Q: The target is the starvation-inducible DNA-binding protein of Gammaproteobacteria, and the binder is a 67-residue minibinder.

Target: MKDVISQLSILLADTYALYLKTQNYHWHVKGAQFKALHELFERQYQELAEAVDEVAERILILGHKAPATFNEYNQLKRVKDGNSGISANEMVKELANDHGTLIKDLNQSLKLAQEQADEGTVTLLSDRIAAHEKSRWMLSASSEA

Starting design: SEEEIRITRALMRGLDGWMAYLRGEIAALANNDSGRAEHVKAKNRGMIADAASLHARLQEILADLSQ

Structure prediction before any mutation:
């Protein structure tokens, strides 16, 4: 049985994990794609950092503690750690896939929030879906050159 | 290099497509004054502004690569 708080906690951990992974790839991307991807990854991890705060605050508004330690995030996250040694093309593909996985999980959590008439969470989750769709769109565009 | 230019232009085309999509959503909601519709329009305007900012930065990168 999944509830909204447990889903938001996993989302928070995954959002934080994807933030770090995108920042990792911002630091380590090399090659012909460097200038464009360095900029794209920076914009994306900055958006994810804002999202971390928004998700955590929703958990608090709902009357619960937000997970807030590396240990807790590692236990909850489903996003795999990045590998700084892979190619730019592989970095893009991994991040696009991670955004896609979050979109799928977000749609499931959205249904749960709707069933509970939790309109504040519905709004948050809808906004997160749109943000991840944008990020995945841009990552896909970079691989279609 | 030509590869760098090609990739930068591909991202800029992606941003153009994304902004066009967002403007289309705003236009589709032009006569809808509900709170949810106003929220979506406001979020889309913000995302358009962000996309325009990145587009401008990529134009600078493209100009540097073309020298």

How does this design sit on the target?

A: Two binder helices lie against a mostly helical surface. Helix 1 meets the target's Ala32 loop and the stretch around Trp137 and Met138, while helix 2 runs from target Asp127 to Glu39 and Lys35. All structures and outcomes here are computed, not measured.

Q: With that design as the reference, what does mutating glutamate 4 to phenylalanine do?

A: Glu4, in helix 1, rests against target Ala32. Predicted affinity falls sharply. The variant cannot be placed reliably, so no contacts explain the loss, though a large hydrophobic ring may be a poor fit beside this loop.

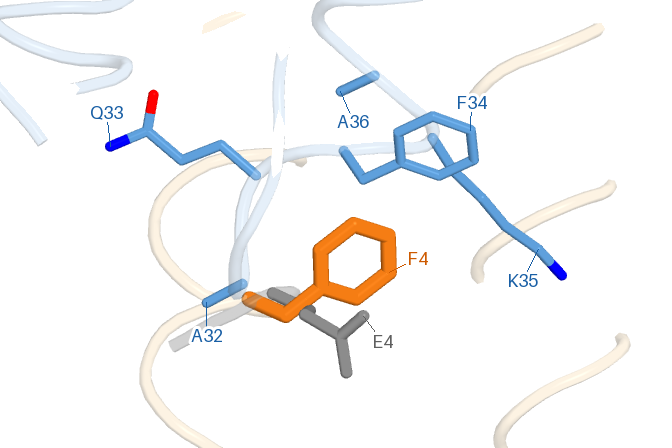
Glutamate 4 to phenylalanine near target Ala32 and Gln33, with the old side chain gray, the new one orange and target residues blue. In every panel, a dashed line is a polar contact in that particular model; the discussion ignores those that don't recur across predictions.

Q: What about lysine 43 to arginine?

A: The binder's Lys43, in helix 2, touches target Asp127. The modelled interface improves, and this variant becomes the reference. The arginine forms a salt bridge with Asp127, hydrogen-bonds to target Ser126 and reaches Ala130, probably helped by its broad charged tip. Binder Met47 and Leu65 also gain contacts.

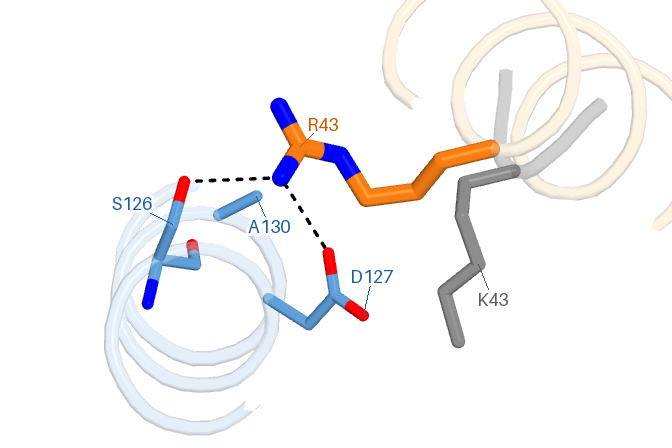
Lysine 43 to arginine, with target Ser126, Asp127 and Ala130.

Q: And alanine 51 to leucine?

A: Ala51, in helix 2, only grazes target Lys134. There is a large predicted gain, and the mutation is carried forward. Leu51 lies against Lys134, likely filling space beside the hydrocarbon part of that side chain. Binder Leu11 also shifts toward target Leu40.

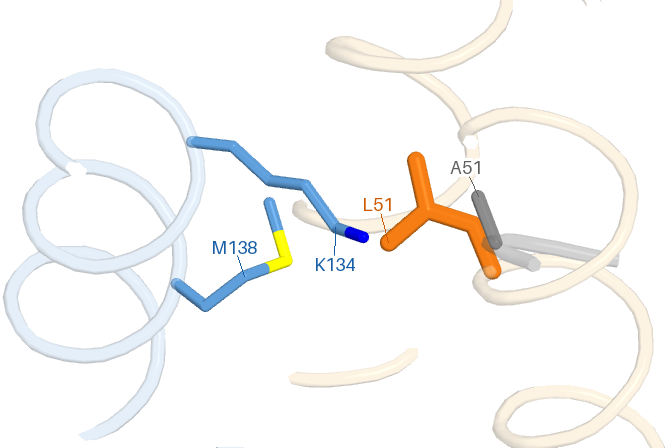
Alanine 51 to leucine, with target Lys134 and Met138.

Q: How does leucine 11 to lysine fare?

A: Leu11, in helix 1, now nestles against target Leu40 and Met138. The modelled interface deteriorates severely. No dependable binding arrangement emerges, plausibly because burying a charge among hydrophobic residues is costly.

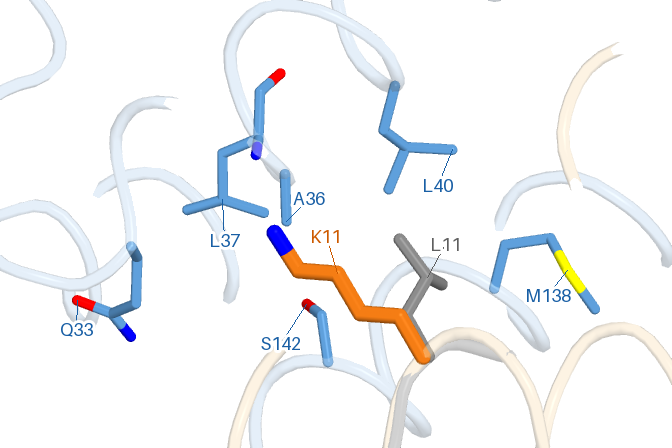
Leucine 11 to lysine, overlaid on the reference pose, with target Ala36, Leu40 and Met138.

Q: What happens with arginine 6 to tryptophan?

A: Arg6, in helix 1, touches the target's terminal Ala145 and hydrogen-bonds to its backbone. Predicted affinity falls, so Arg6 stays. Tryptophan keeps the contact without the bond; the missing bond, lost charge or added bulk could each be responsible.

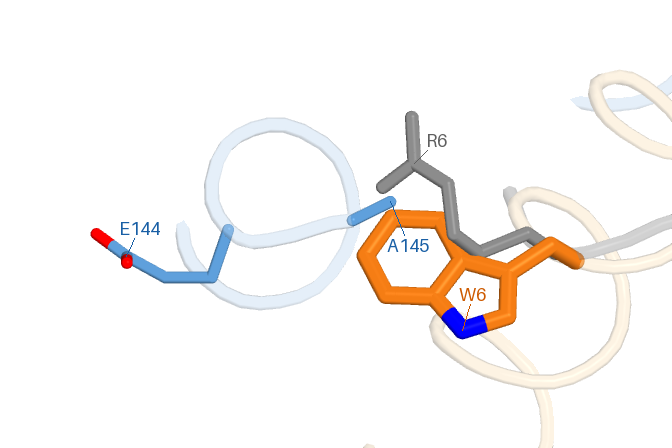
Arginine 6 to tryptophan, with target Glu144 and Ala145.

Q: And arginine 6 to lysine?

A: Starting from the same Ala145 contacts, predicted affinity is essentially unchanged, and the reference stands. Lysine also touches Ala145 without the hydrogen bond, so charge or shape seems a better explanation of the tryptophan result than that bond.

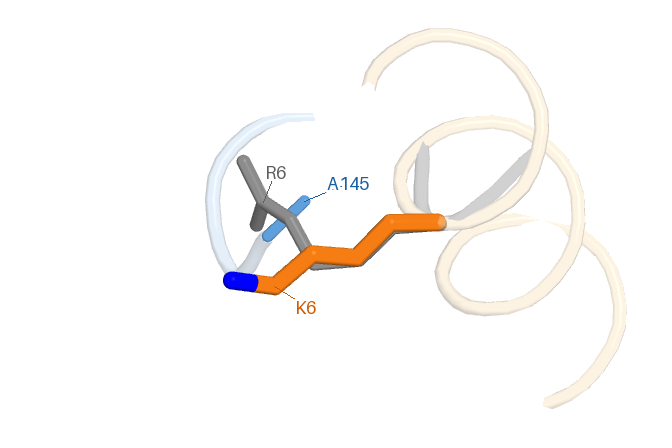
Arginine 6 to lysine, with target Ala145.

Q: What does changing the binder's arginine 43 to glycine do?

A: This arginine pairs with target Asp127 and touches Ala130. The result is a large predicted loss, with no trustworthy placement of the binder. Glycine has no side chain to make the salt bridge and may also loosen the helix.

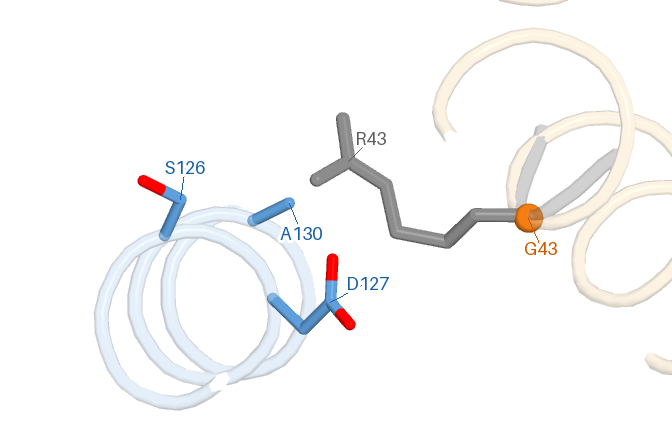
Binder arginine 43 to glycine, with target Ser126, Asp127 and Ala130.

Q: How about tryptophan 18 to tyrosine?

A: Trp18, in helix 1, lies across target Glu133, Lys134, Trp137 and Met138. Predicted affinity rises, making this the new reference. Tyr18 keeps those contacts except Glu133, which suggests that a smaller aromatic ring fits more comfortably.

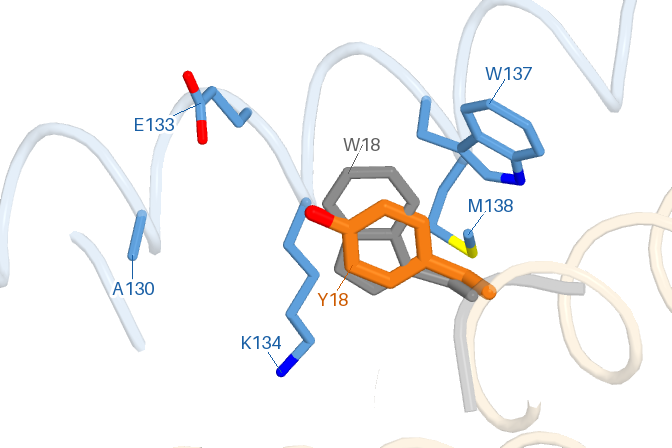
Tryptophan 18 to tyrosine, with target Glu133, Lys134, Trp137 and Met138.

Q: And tyrosine 18 to glutamine?

A: Tyr18 sits against target Lys134, Trp137 and Met138. The modelled interface deteriorates greatly. Glutamine touches the same residues and even hydrogen-bonds to the Lys134 backbone, but binder Gly14 loses its backbone hydrogen bond to Trp137, and binder Leu51 parts from Met138. An aromatic ring probably supports the surrounding packing in a way a flexible polar chain cannot.

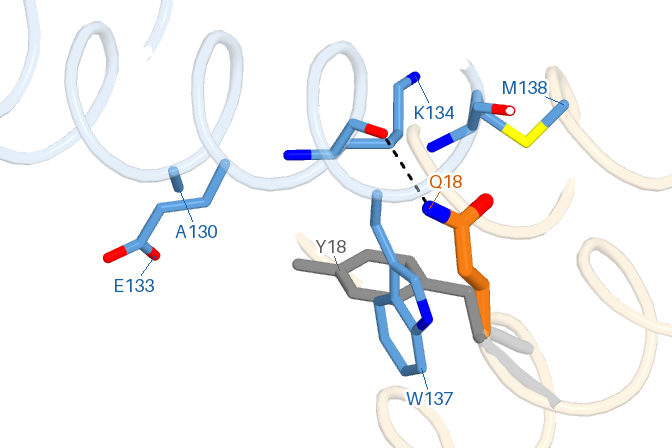
Tyrosine 18 to glutamine, with target Lys134, Trp137 and Met138.

Q: What comes of arginine 57 to methionine?

A: Arg57, in helix 2, makes a salt bridge with target Glu39. The mutation brings a predicted loss. Methionine still touches Glu39 but cannot pair with its charge, which is the likely cost.

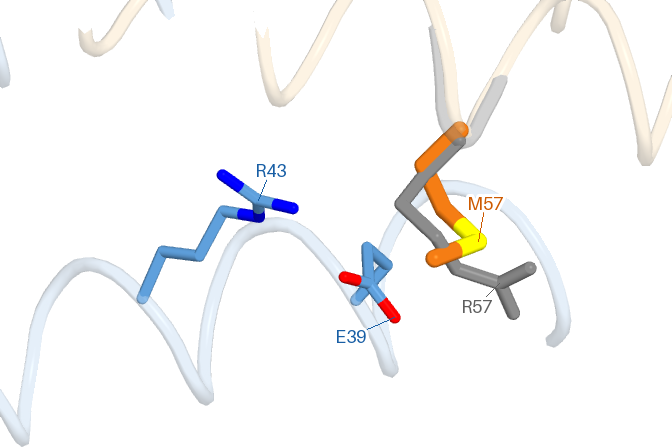
Arginine 57 to methionine, with target Glu39 and Arg43.

Q: What about leucine 54 to glutamate?

A: Leu54, in helix 2, leans on the target's own Arg43. Predicted affinity falls steeply. Glutamate keeps that contact and adds a salt bridge to target Lys134, while contacts shift elsewhere, with binder Leu11 leaving target Leu40. Partly burying a charge may cost more than the new pairing returns.

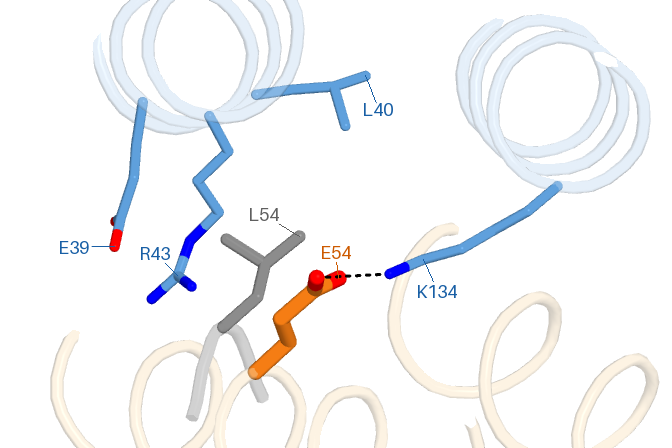
Leucine 54 to glutamate, with target Glu39, Leu40, Arg43 and Lys134.

Q: How does leucine 15 to alanine turn out?

A: Leu15, in helix 1, contacts target Met138. The modelled interface improves, and Ala15 joins the reference. Alanine still reaches Met138, and binder Leu11 regains target Ala36, while binder Ile7 and Ala10 leave target Ala145. The smaller residue may let the helix settle differently, though the contacts do not clearly explain the gain.

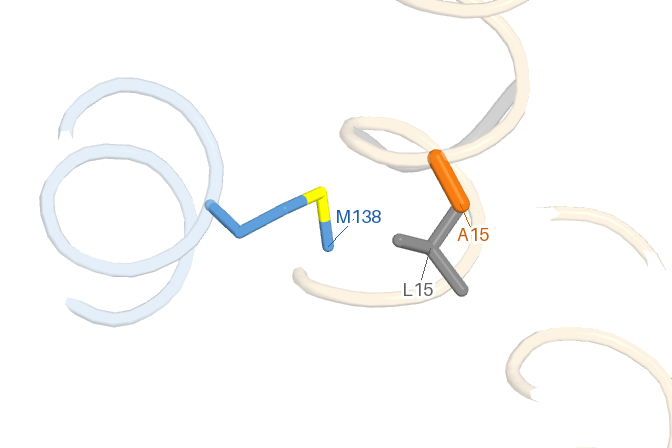
Leucine 15 to alanine, with target Met138.

Q: And leucine 65 to asparagine?

A: Leu65, near the end of helix 2, just brushes target Lys35. Predicted affinity holds steady, and leucine is retained. Asparagine makes no lasting target contact, so this position seems to contribute little.

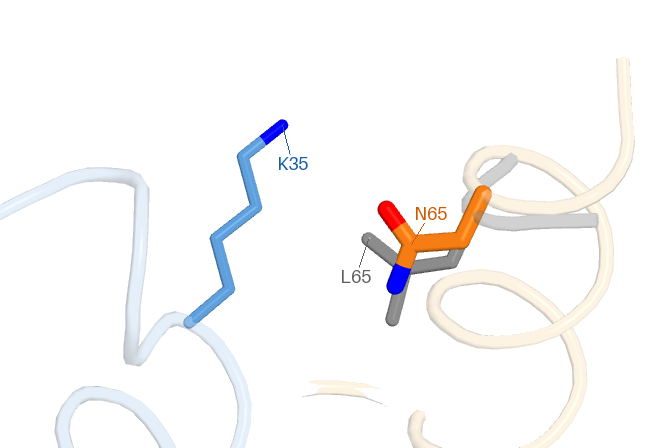
Leucine 65 to asparagine, with target Lys35.

Q: What does arginine 6 to tryptophan do in the current reference?

A: Arg6 now only skims target Glu144 and Ala145. This time the modelled interface is about as good either way, and the mutation is not adopted. Tryptophan rests on Glu144, and binder Glu4 loses target Ala32. With the arginine already loosely engaged, there is presumably less to lose.

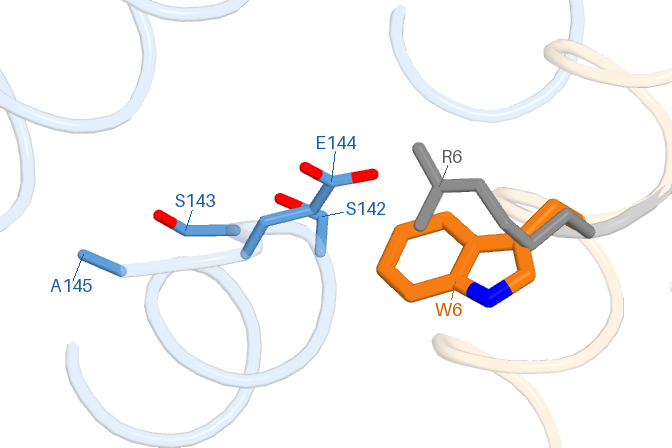
Arginine 6 to tryptophan, with target Ser142 through Ala145.

Q: How about leucine 51 to phenylalanine?

A: Leu51 fits against target Lys134 and Met138. There is a predicted loss, so leucine remains. Phenylalanine touches both residues too, leaving the cause unclear. Given the result with alanine, the space may suit a medium-sized aliphatic chain better than a rigid ring.

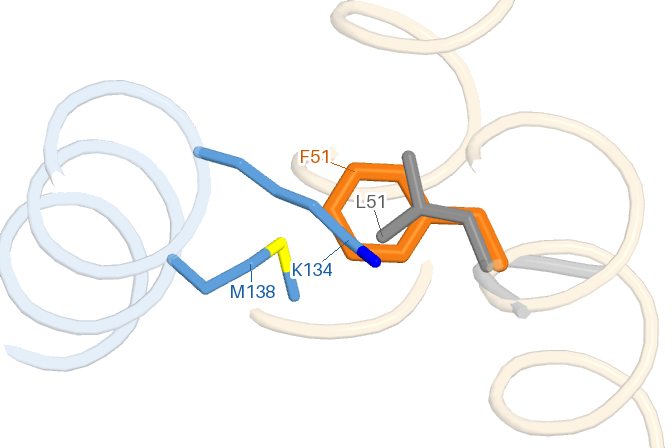
Leucine 51 to phenylalanine, with target Lys134 and Met138.

Q: And leucine 54 to methionine?

A: Leu54 still rests on target Arg43. Predicted affinity hardly moves, and the reference is kept. Methionine additionally reaches target Glu39 and Leu40, while binder Glu4 loses target Ala32. The position appears to accept either hydrophobic chain, with no net reward for the wider reach.

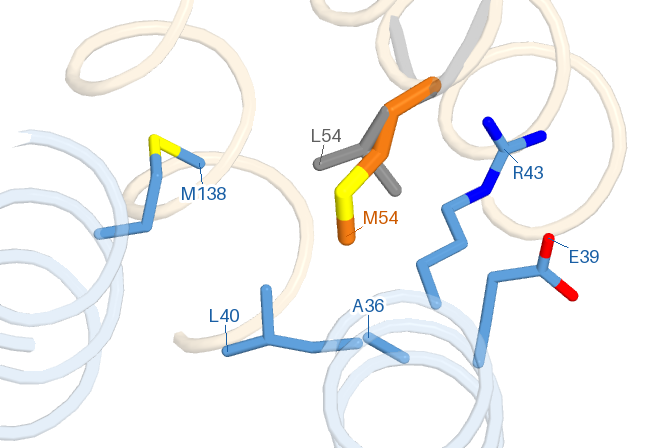
Leucine 54 to methionine, with target Glu39, Leu40 and Arg43.

Q: Which design comes out best overall?

A: It combines lysine 43 to arginine, alanine 51 to leucine, tryptophan 18 to tyrosine and leucine 15 to alanine. It shows a large predicted gain over the start, and its interface is modelled with confidence.

Best design: SEEEIRITRALMRGADGYMAYLRGEIAALANNDSGRAEHVKARNRGMIADLASLHARLQEILADLSQ

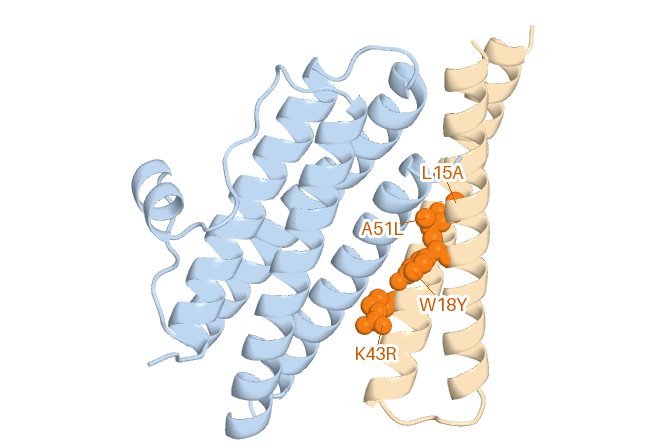
The whole final complex, with the target pale blue, the binder pale orange and side chains that differ from the start as orange spheres.

Q: So what does this target want from a binder?

A: The predictions favor a hydrophobic center of well-sized side chains around target Lys134, Trp137 and Met138. On the binder, that means leucine at 11 and 51, a small alanine at 15 and an aromatic ring at 18, preferably tyrosine, with the Gly14 backbone hydrogen-bonded to Trp137. Leucine or methionine suits position 54. On either side, they favor binder Arg43 and Arg57, paired with target Asp127 and Glu39 respectively.

They disfavor lysine at 11, glutamate at 54 and glutamine at 18, even where a new polar bond forms. They also disfavor phenylalanine at 4 or 51 and giving up either arginine salt bridge. Binder positions 6 and 65 look more forgiving, although what 6 tolerates depends on the rest of the design.